# Side-chain changes in a minibinder against a cyanobacterial PAS domain

The binder covered a largely hydrophobic surface of a PAS domain S-box protein from Cyanobacteriota, formed by β-strands and bordered by helices and loops that carry polar and charged residues.

Target sequence: MKTLQQMKAEIDLPVLMTDNQGLIIYVNDAFQFVFGWTEAEIIGQTLEAVIPSSFHDSHHLGFSRFAMTEQPTVLNHPLQLKAVRSDGSEIDAEHFITAEKQEGEWIFGAILRPL

The starting design was a 69-residue minibinder with three helices.

Starting sequence: SEREFRRYSRRFSRLMDRLAEAVPPGDDRPLGRGAAIFWLFKAGRGEPEVDADAVQRELERLVEEVRRR

Here is the predicted structure of the unmutated complex.
Amino acid sequence: MKTLQQMKAEIDLPVLMTDNQGLIIYVNDAFQFVFGWTEAEIIGQTLEAVIPSSFHDSHHLGFSRFAMTEQPTVLNHPLQLKAVRSDGSEIDAEHFITAEKQEGEWIFGAILRPL
Amino acid sequence: SEREFRRYSRRFSRLMDRLAEAVPPGDDRPLGRGAAIFWLFKAGRGEPEVDADAVQRELERLVEEVRRR
Repeated sequence: MKTLQQMKAEIDLPVLMTDNQGLIIYVNDAFQFVFGWTEAEIIGQTLEAVIPSSFHDSHHLGFSRFAMTEQPTVLNHPLQLKAVRSDGSEIDAEHFITAEKQEGEWIFGAILRPL
Repeated sequence: SEREFRRYSRRFSRLMDRLAEAVPPGDDRPLGRGAAIFWLFKAGRGEPEVDADAVQRELERLVEEVRRR
């Protein structure tokens, strides 16, 4: 599993990190190029800005069950989720997700590979 | 609601603590699975159709599975 420090070194793939409340605290350059937000625009917004709940409202129960039951080795089977770019266009991306506890708080990171 | 979302987020953070405590050194696969479950909950952001109790049960089940080993 990649550490959060290793994810920050990622150059080619979009990286996004949140605190335990889902507030975005870090994005790399690849994220800004692919998704279109600048760092100033996206830091401090919620994860919903990139992964809107409306994309998952009709399928969230099946989605939750699929994510928990269909991926017993989560580290090797990334989640396929819909996301949005800053212009509102939709994109499918694989999510490689990890977490580390830093300074008493859980920090979450994802590599978002466009499909 | 936002109050419900924050309440569940605190519960899930504590479950992540318990999971990390139970995970043996060198095998962080269960922690990655717990992170994915919590990530999906945050993406749903407490929508009415998000079953937060089911998410809590899955995290609790994962903690128990790790502790048995």

All structures and effects on binding were computed, from a prediction model's assessment of the interface, and none was measured.

## Trial 1: V55L

V55L lengthened a residue in binder helix 3 that had no consistent contact with the target. Under this change, the predicted interaction was favoured, and L55 was carried forward. The leucine reached target F63, suggesting that its extra carbon bridged a gap to the aromatic ring.

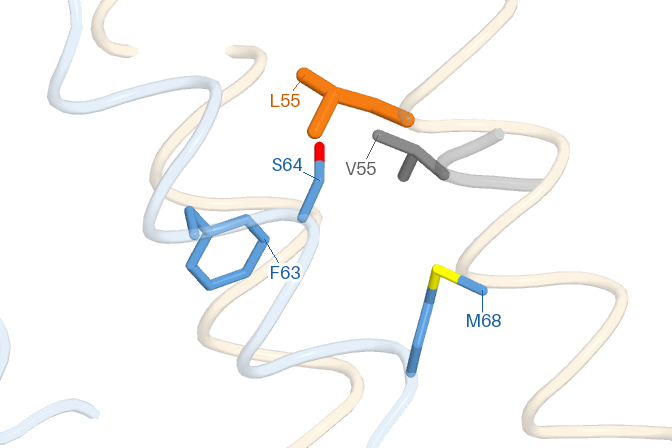
V55L beside target F63, S64 and M68, with the old side chain in gray, the new one in orange and target residues in blue. In every panel, a dashed line is a polar contact in that particular model; the discussion ignores those that don't recur across predictions.

## Trial 2: A35L

A35L enlarged a helix 2 alanine that lay against target strand residues T98, A99 and F108. The variant was predicted to perform worse than the best design so far and was dropped. It could not be placed reliably on the target. The helix probably sits too close to the sheet here to admit a leucine.

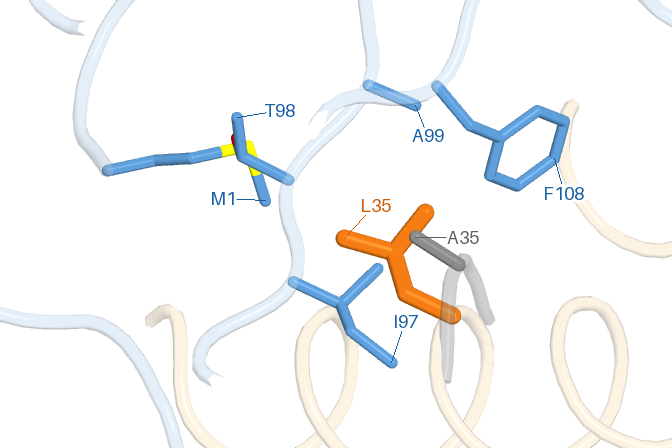
A35L with target M1, I97, T98, A99 and F108.

## Trial 3: D17V

D17V replaced a helix 1 aspartate that formed a salt bridge with target K101 and a hydrogen bond with target W106. The binder's modelled grip was greatly loosened, so D17 stayed. No dependable binding geometry emerged. Valine can make neither polar interaction, and its β-branching may also have disturbed the helix.

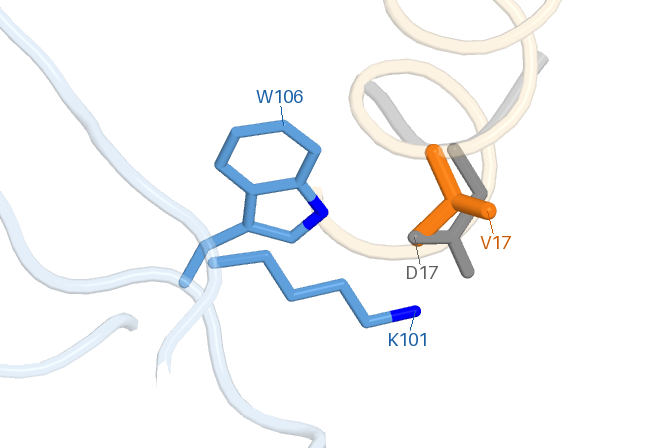
D17V, laid onto the earlier design's pose, with target K101 and W106.

## Trial 4: R45E

R45E reversed the charge of a binder loop residue that rested against target E48 and hydrogen-bonded to the backbone of target Q21. The computed interaction was disfavoured, and R45 was kept. The new glutamate lay near E48 and made neither former contact. Binder K42 also exchanged its contact with target N20 for hydrogen bonds to target T18 and the D19 backbone. These apparently did not offset the lost arginine contacts and the repulsion between carboxylates.

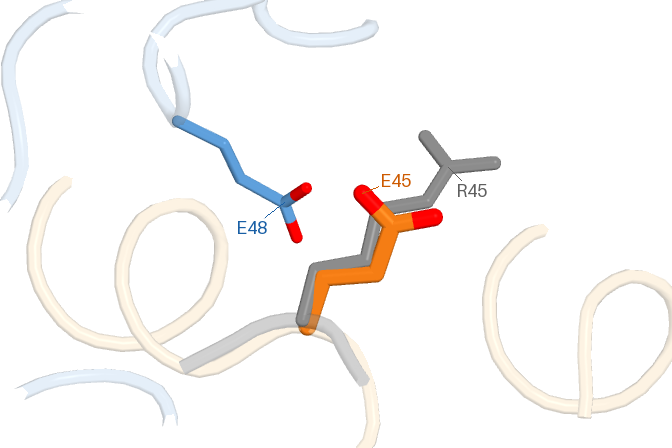
R45E near target E48, with the old binder laid onto the new pose.

## Trial 5: A43D

A43D placed an aspartate in helix 2, where alanine had touched target I51. In the prediction, this variant fared far worse than the best design so far, and it was discarded. Its position on the target was uncertain. Burying a larger, charged group against a hydrophobic side chain probably cost hydration without supplying a polar partner.

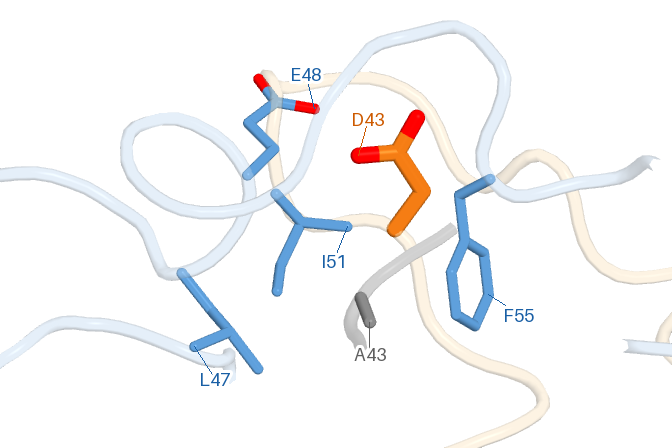
A43D, laid onto the earlier design's pose, with target L47, E48, I51 and F55.

## Trial 6: K42L

K42L replaced a helix 2 lysine lying across target N20, Q21, G22 and F108. The predicted grip tightened, and L42 joined L55 in the best design so far. Leucine kept the contacts with Q21, G22 and F108, while binder S9 gained a hydrogen bond to the target N20 backbone. The site seems to have used mainly the hydrocarbon part of lysine, which leucine could supply without a charge to desolvate.

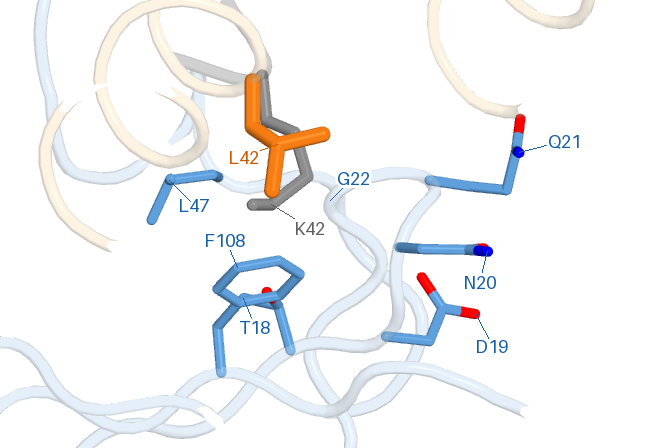
K42L with target N20, Q21, G22, F108 and their neighbours.

## Trial 7: V50I

V50I added a carbon to a binder loop residue that only grazed target L61. The modelled interaction was essentially unaffected, and V50 remained. Isoleucine made the same marginal contact, so the added bulk probably buried little new surface.

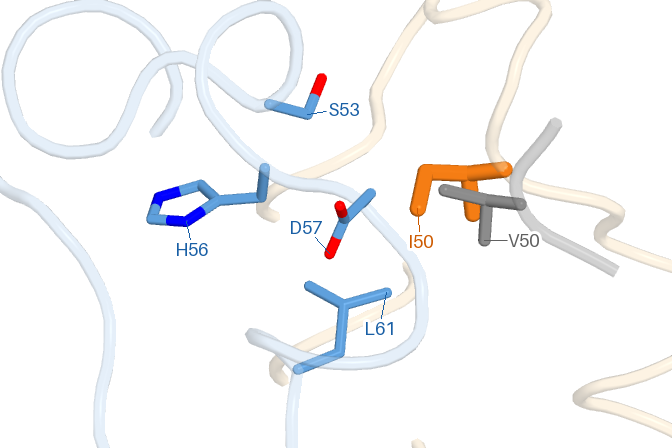
V50I with target S53, H56, D57 and L61.

## Trial 8: W39L

W39L replaced a helix 2 tryptophan that sat among target L16, T18, L47, I51, I97, F108 and A110 and hydrogen-bonded to target H95. Predicted binding was far worse than for the best design so far, and W39 was retained.

Leucine reached only I97 and F108. Binder A36 and L40 also lost contact with target L79, and binder A43 with target I51, although binder L42 gained target N20. The broad indole ring appears to fill a pocket that leucine cannot, helping to seat the rest of the helix.

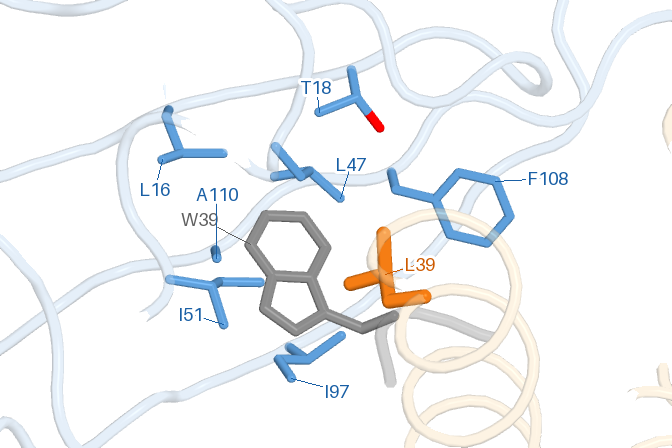
W39L with target L16, T18, L47, I51, I97, F108 and A110.

## Trial 9: R6M

R6M removed the charge from a helix 1 residue in glancing contact with target Q21. The computed grip stayed about as it was, and the change was not adopted. Methionine lay more fully against Q21, but a nonpolar contact with this polar loop residue seemed to add little.

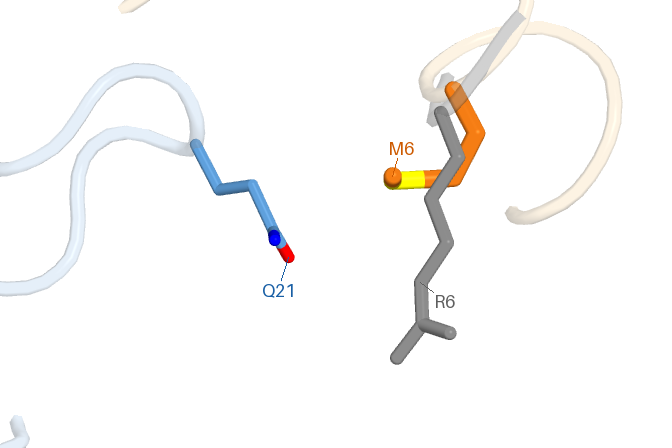
R6M beside target Q21.

## Trial 10: L40V

L40V shortened a helix 2 residue that contacted target L79 and L81. The predicted interaction was about the same, and L40 stayed. Valine met target F63 instead, and binder E47 lost its hydrogen bond to target S53. One hydrophobic contact may have roughly compensated for the others.

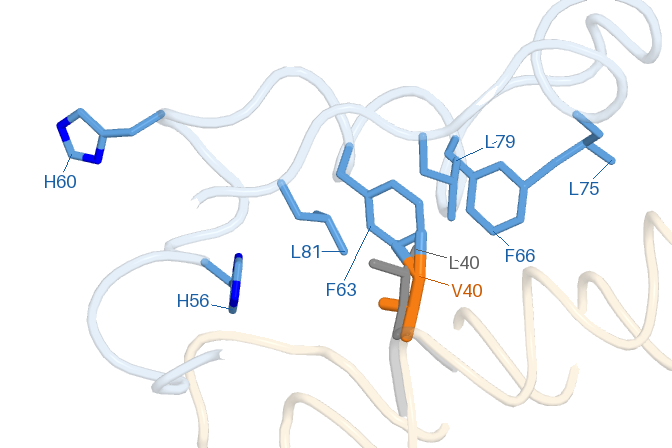
L40V with target F63, L79, L81 and surrounding residues.

## Trial 11: E47R

E47R reversed the charge of a binder loop residue that touched and hydrogen-bonded to target S53 while lying near the acidic target D57. The variant was predicted to perform better than the best design so far, and R47 was carried forward with L42 and L55.

Arginine hydrogen-bonded to the backbone of target I51 and P52 and rested against I51. The binder settled into a different position, bringing its F38 against target N20 and its R45 against target E48. Binder W39 now met target H95 through packing instead of a hydrogen bond. Relief of charge repulsion, the backbone bonds and the repositioning may all have contributed.

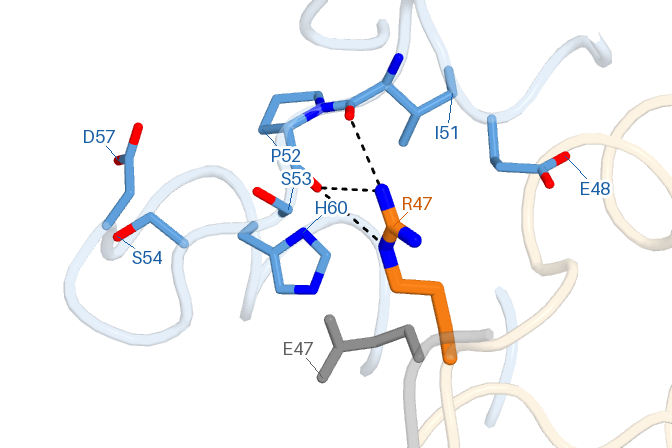
E47R with target I51, P52, S53, D57 and nearby residues.

## Trial 12: E58D

E58D shortened an acidic helix 3 residue that touched target T73. The modelled grip was essentially unchanged, and E58 was kept. Aspartate made no persistent contact with the target, and binder F38 parted from target N20, suggesting that neither lost contact mattered much.

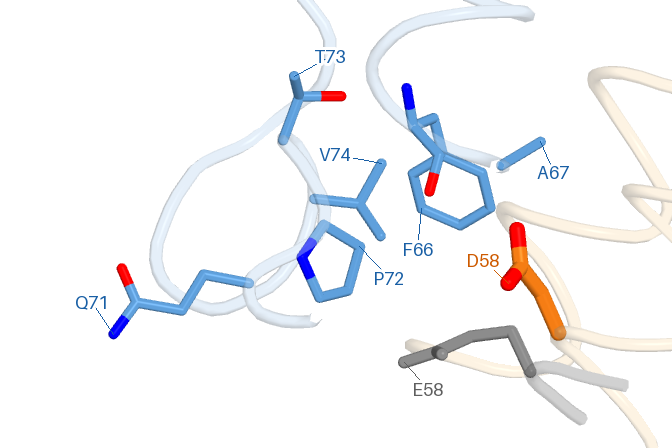
E58D with target F66, A67, Q71, P72, T73 and V74.

## Trial 13: E49Y

E49Y put an aromatic ring in the binder loop, where glutamate had lain against target F55. Under this change, the predicted interaction was disfavoured, so E49 remained. Tyrosine contacted target H56 instead, and the binder moved. Its R47 gained a salt bridge with target E48, but its S13 and F38 lost their interactions with target N20, and its L31 left target W106. Accommodating the ring may have pulled the binder away from these more distant contacts.

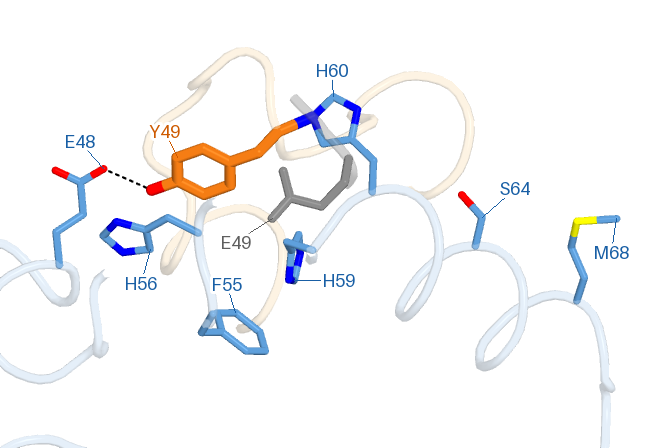
E49Y with target E48, F55, H56 and neighbouring residues.

## Trial 14: R61E

R61E reversed the charge of a helix 3 residue that just brushed target P72. Computed binding was worse than for the best design so far, and the change was dropped. Glutamate found no regular partner on the target, and binder F38 lost target N20. That loss had been tolerated with E58D, so the contacts do not explain this result.

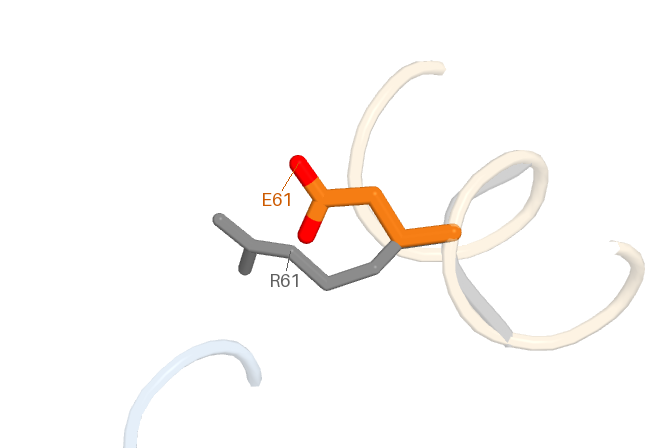
R61E, with the old binder laid onto the new pose and no target residue close enough to be drawn.

## Trial 15: W39S

W39S put a small polar residue in place of the helix 2 tryptophan, then surrounded by target L16, T18, L47, H95, I97, F108 and A110. The predicted grip was greatly loosened, and W39 stayed. Serine touched only I97, and binder L31, A36 and L40 lost contact with target W106, L79 and L81, respectively. As with leucine, the smaller side chain probably left much of the pocket empty.

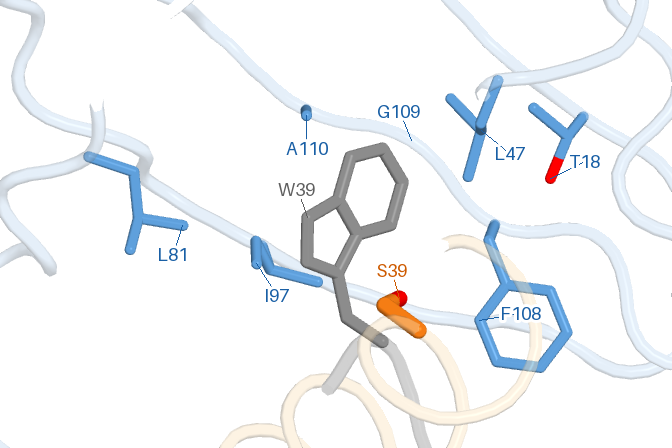
W39S with target T18, L47, L81, I97, F108, G109 and A110.

## Trial 16: D17M

D17M substituted a flexible, nonpolar side chain for the helix 1 aspartate that bonded to target K101 and W106. The modelled interaction was disfavoured, and D17 was retained. Methionine lay against K101 but formed neither the salt bridge nor the hydrogen bond, and binder F38 lost target N20. Both changes at this position point to a need for the carboxylate. Methionine may have cost less than valine because it suits a helix better and could still reach the lysine.

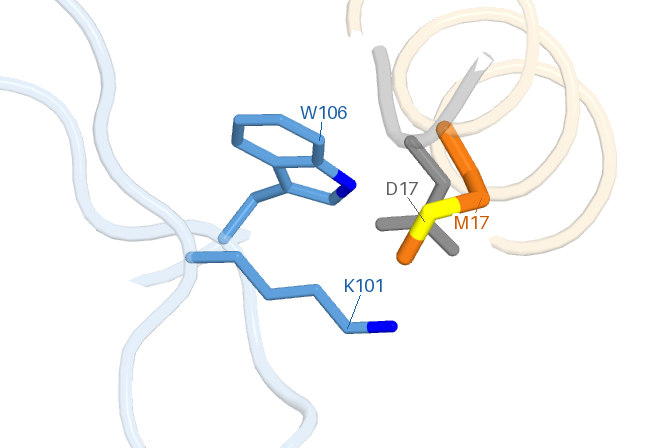
D17M with target K101 and W106.

## Final design: K42L + E47R + V55L

The best design overall carried K42L + E47R + V55L. It ranked far above the starting design in predicted binding, and its interface was modelled with confidence.

Final sequence: SEREFRRYSRRFSRLMDRLAEAVPPGDDRPLGRGAAIFWLFLAGRGRPEVDADALQRELERLVEEVRRR

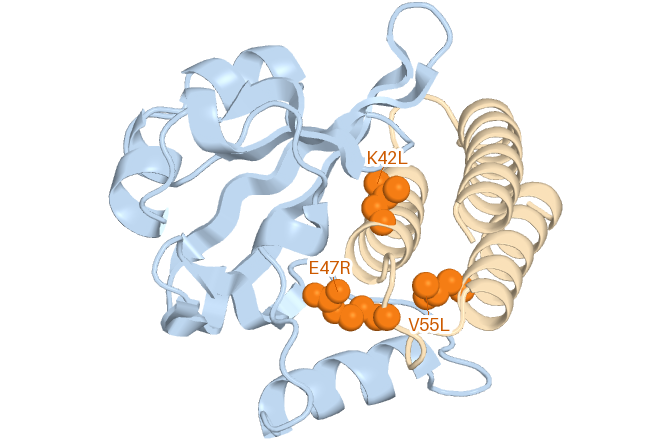
The whole final complex, with the target in pale blue, the binder in pale orange and the side chains that differ from the start as orange spheres.

## What the predictions favour for this target

Binder helix 2 carried the hydrophobic centre of the interface. The predictions favoured tryptophan at position 39, in the pocket around target I97 and F108, and leucine over lysine at 42. They favoured alanine over a bulky residue at 35 and over an acidic one at 43, whereas position 40 accepted leucine or valine. In helix 3, leucine was preferred to valine at 55, although its contact with target F63 was not among those of the final model.

Around this centre, the predictions favoured specific polar partners: aspartate at binder position 17 for target K101 and W106, arginine at 45 for target E48 and the Q21 backbone, and arginine at 47 for the backbone of target I51 and P52. The changes tried at binder positions 6, 50 and 58 made little difference.

The predictions argued most strongly against shrinking binder W39, putting an acid at position 43 and removing the carboxylate at 17. They also disfavoured leucine at 35, tyrosine at 49 and glutamate at 45, 47 or 61.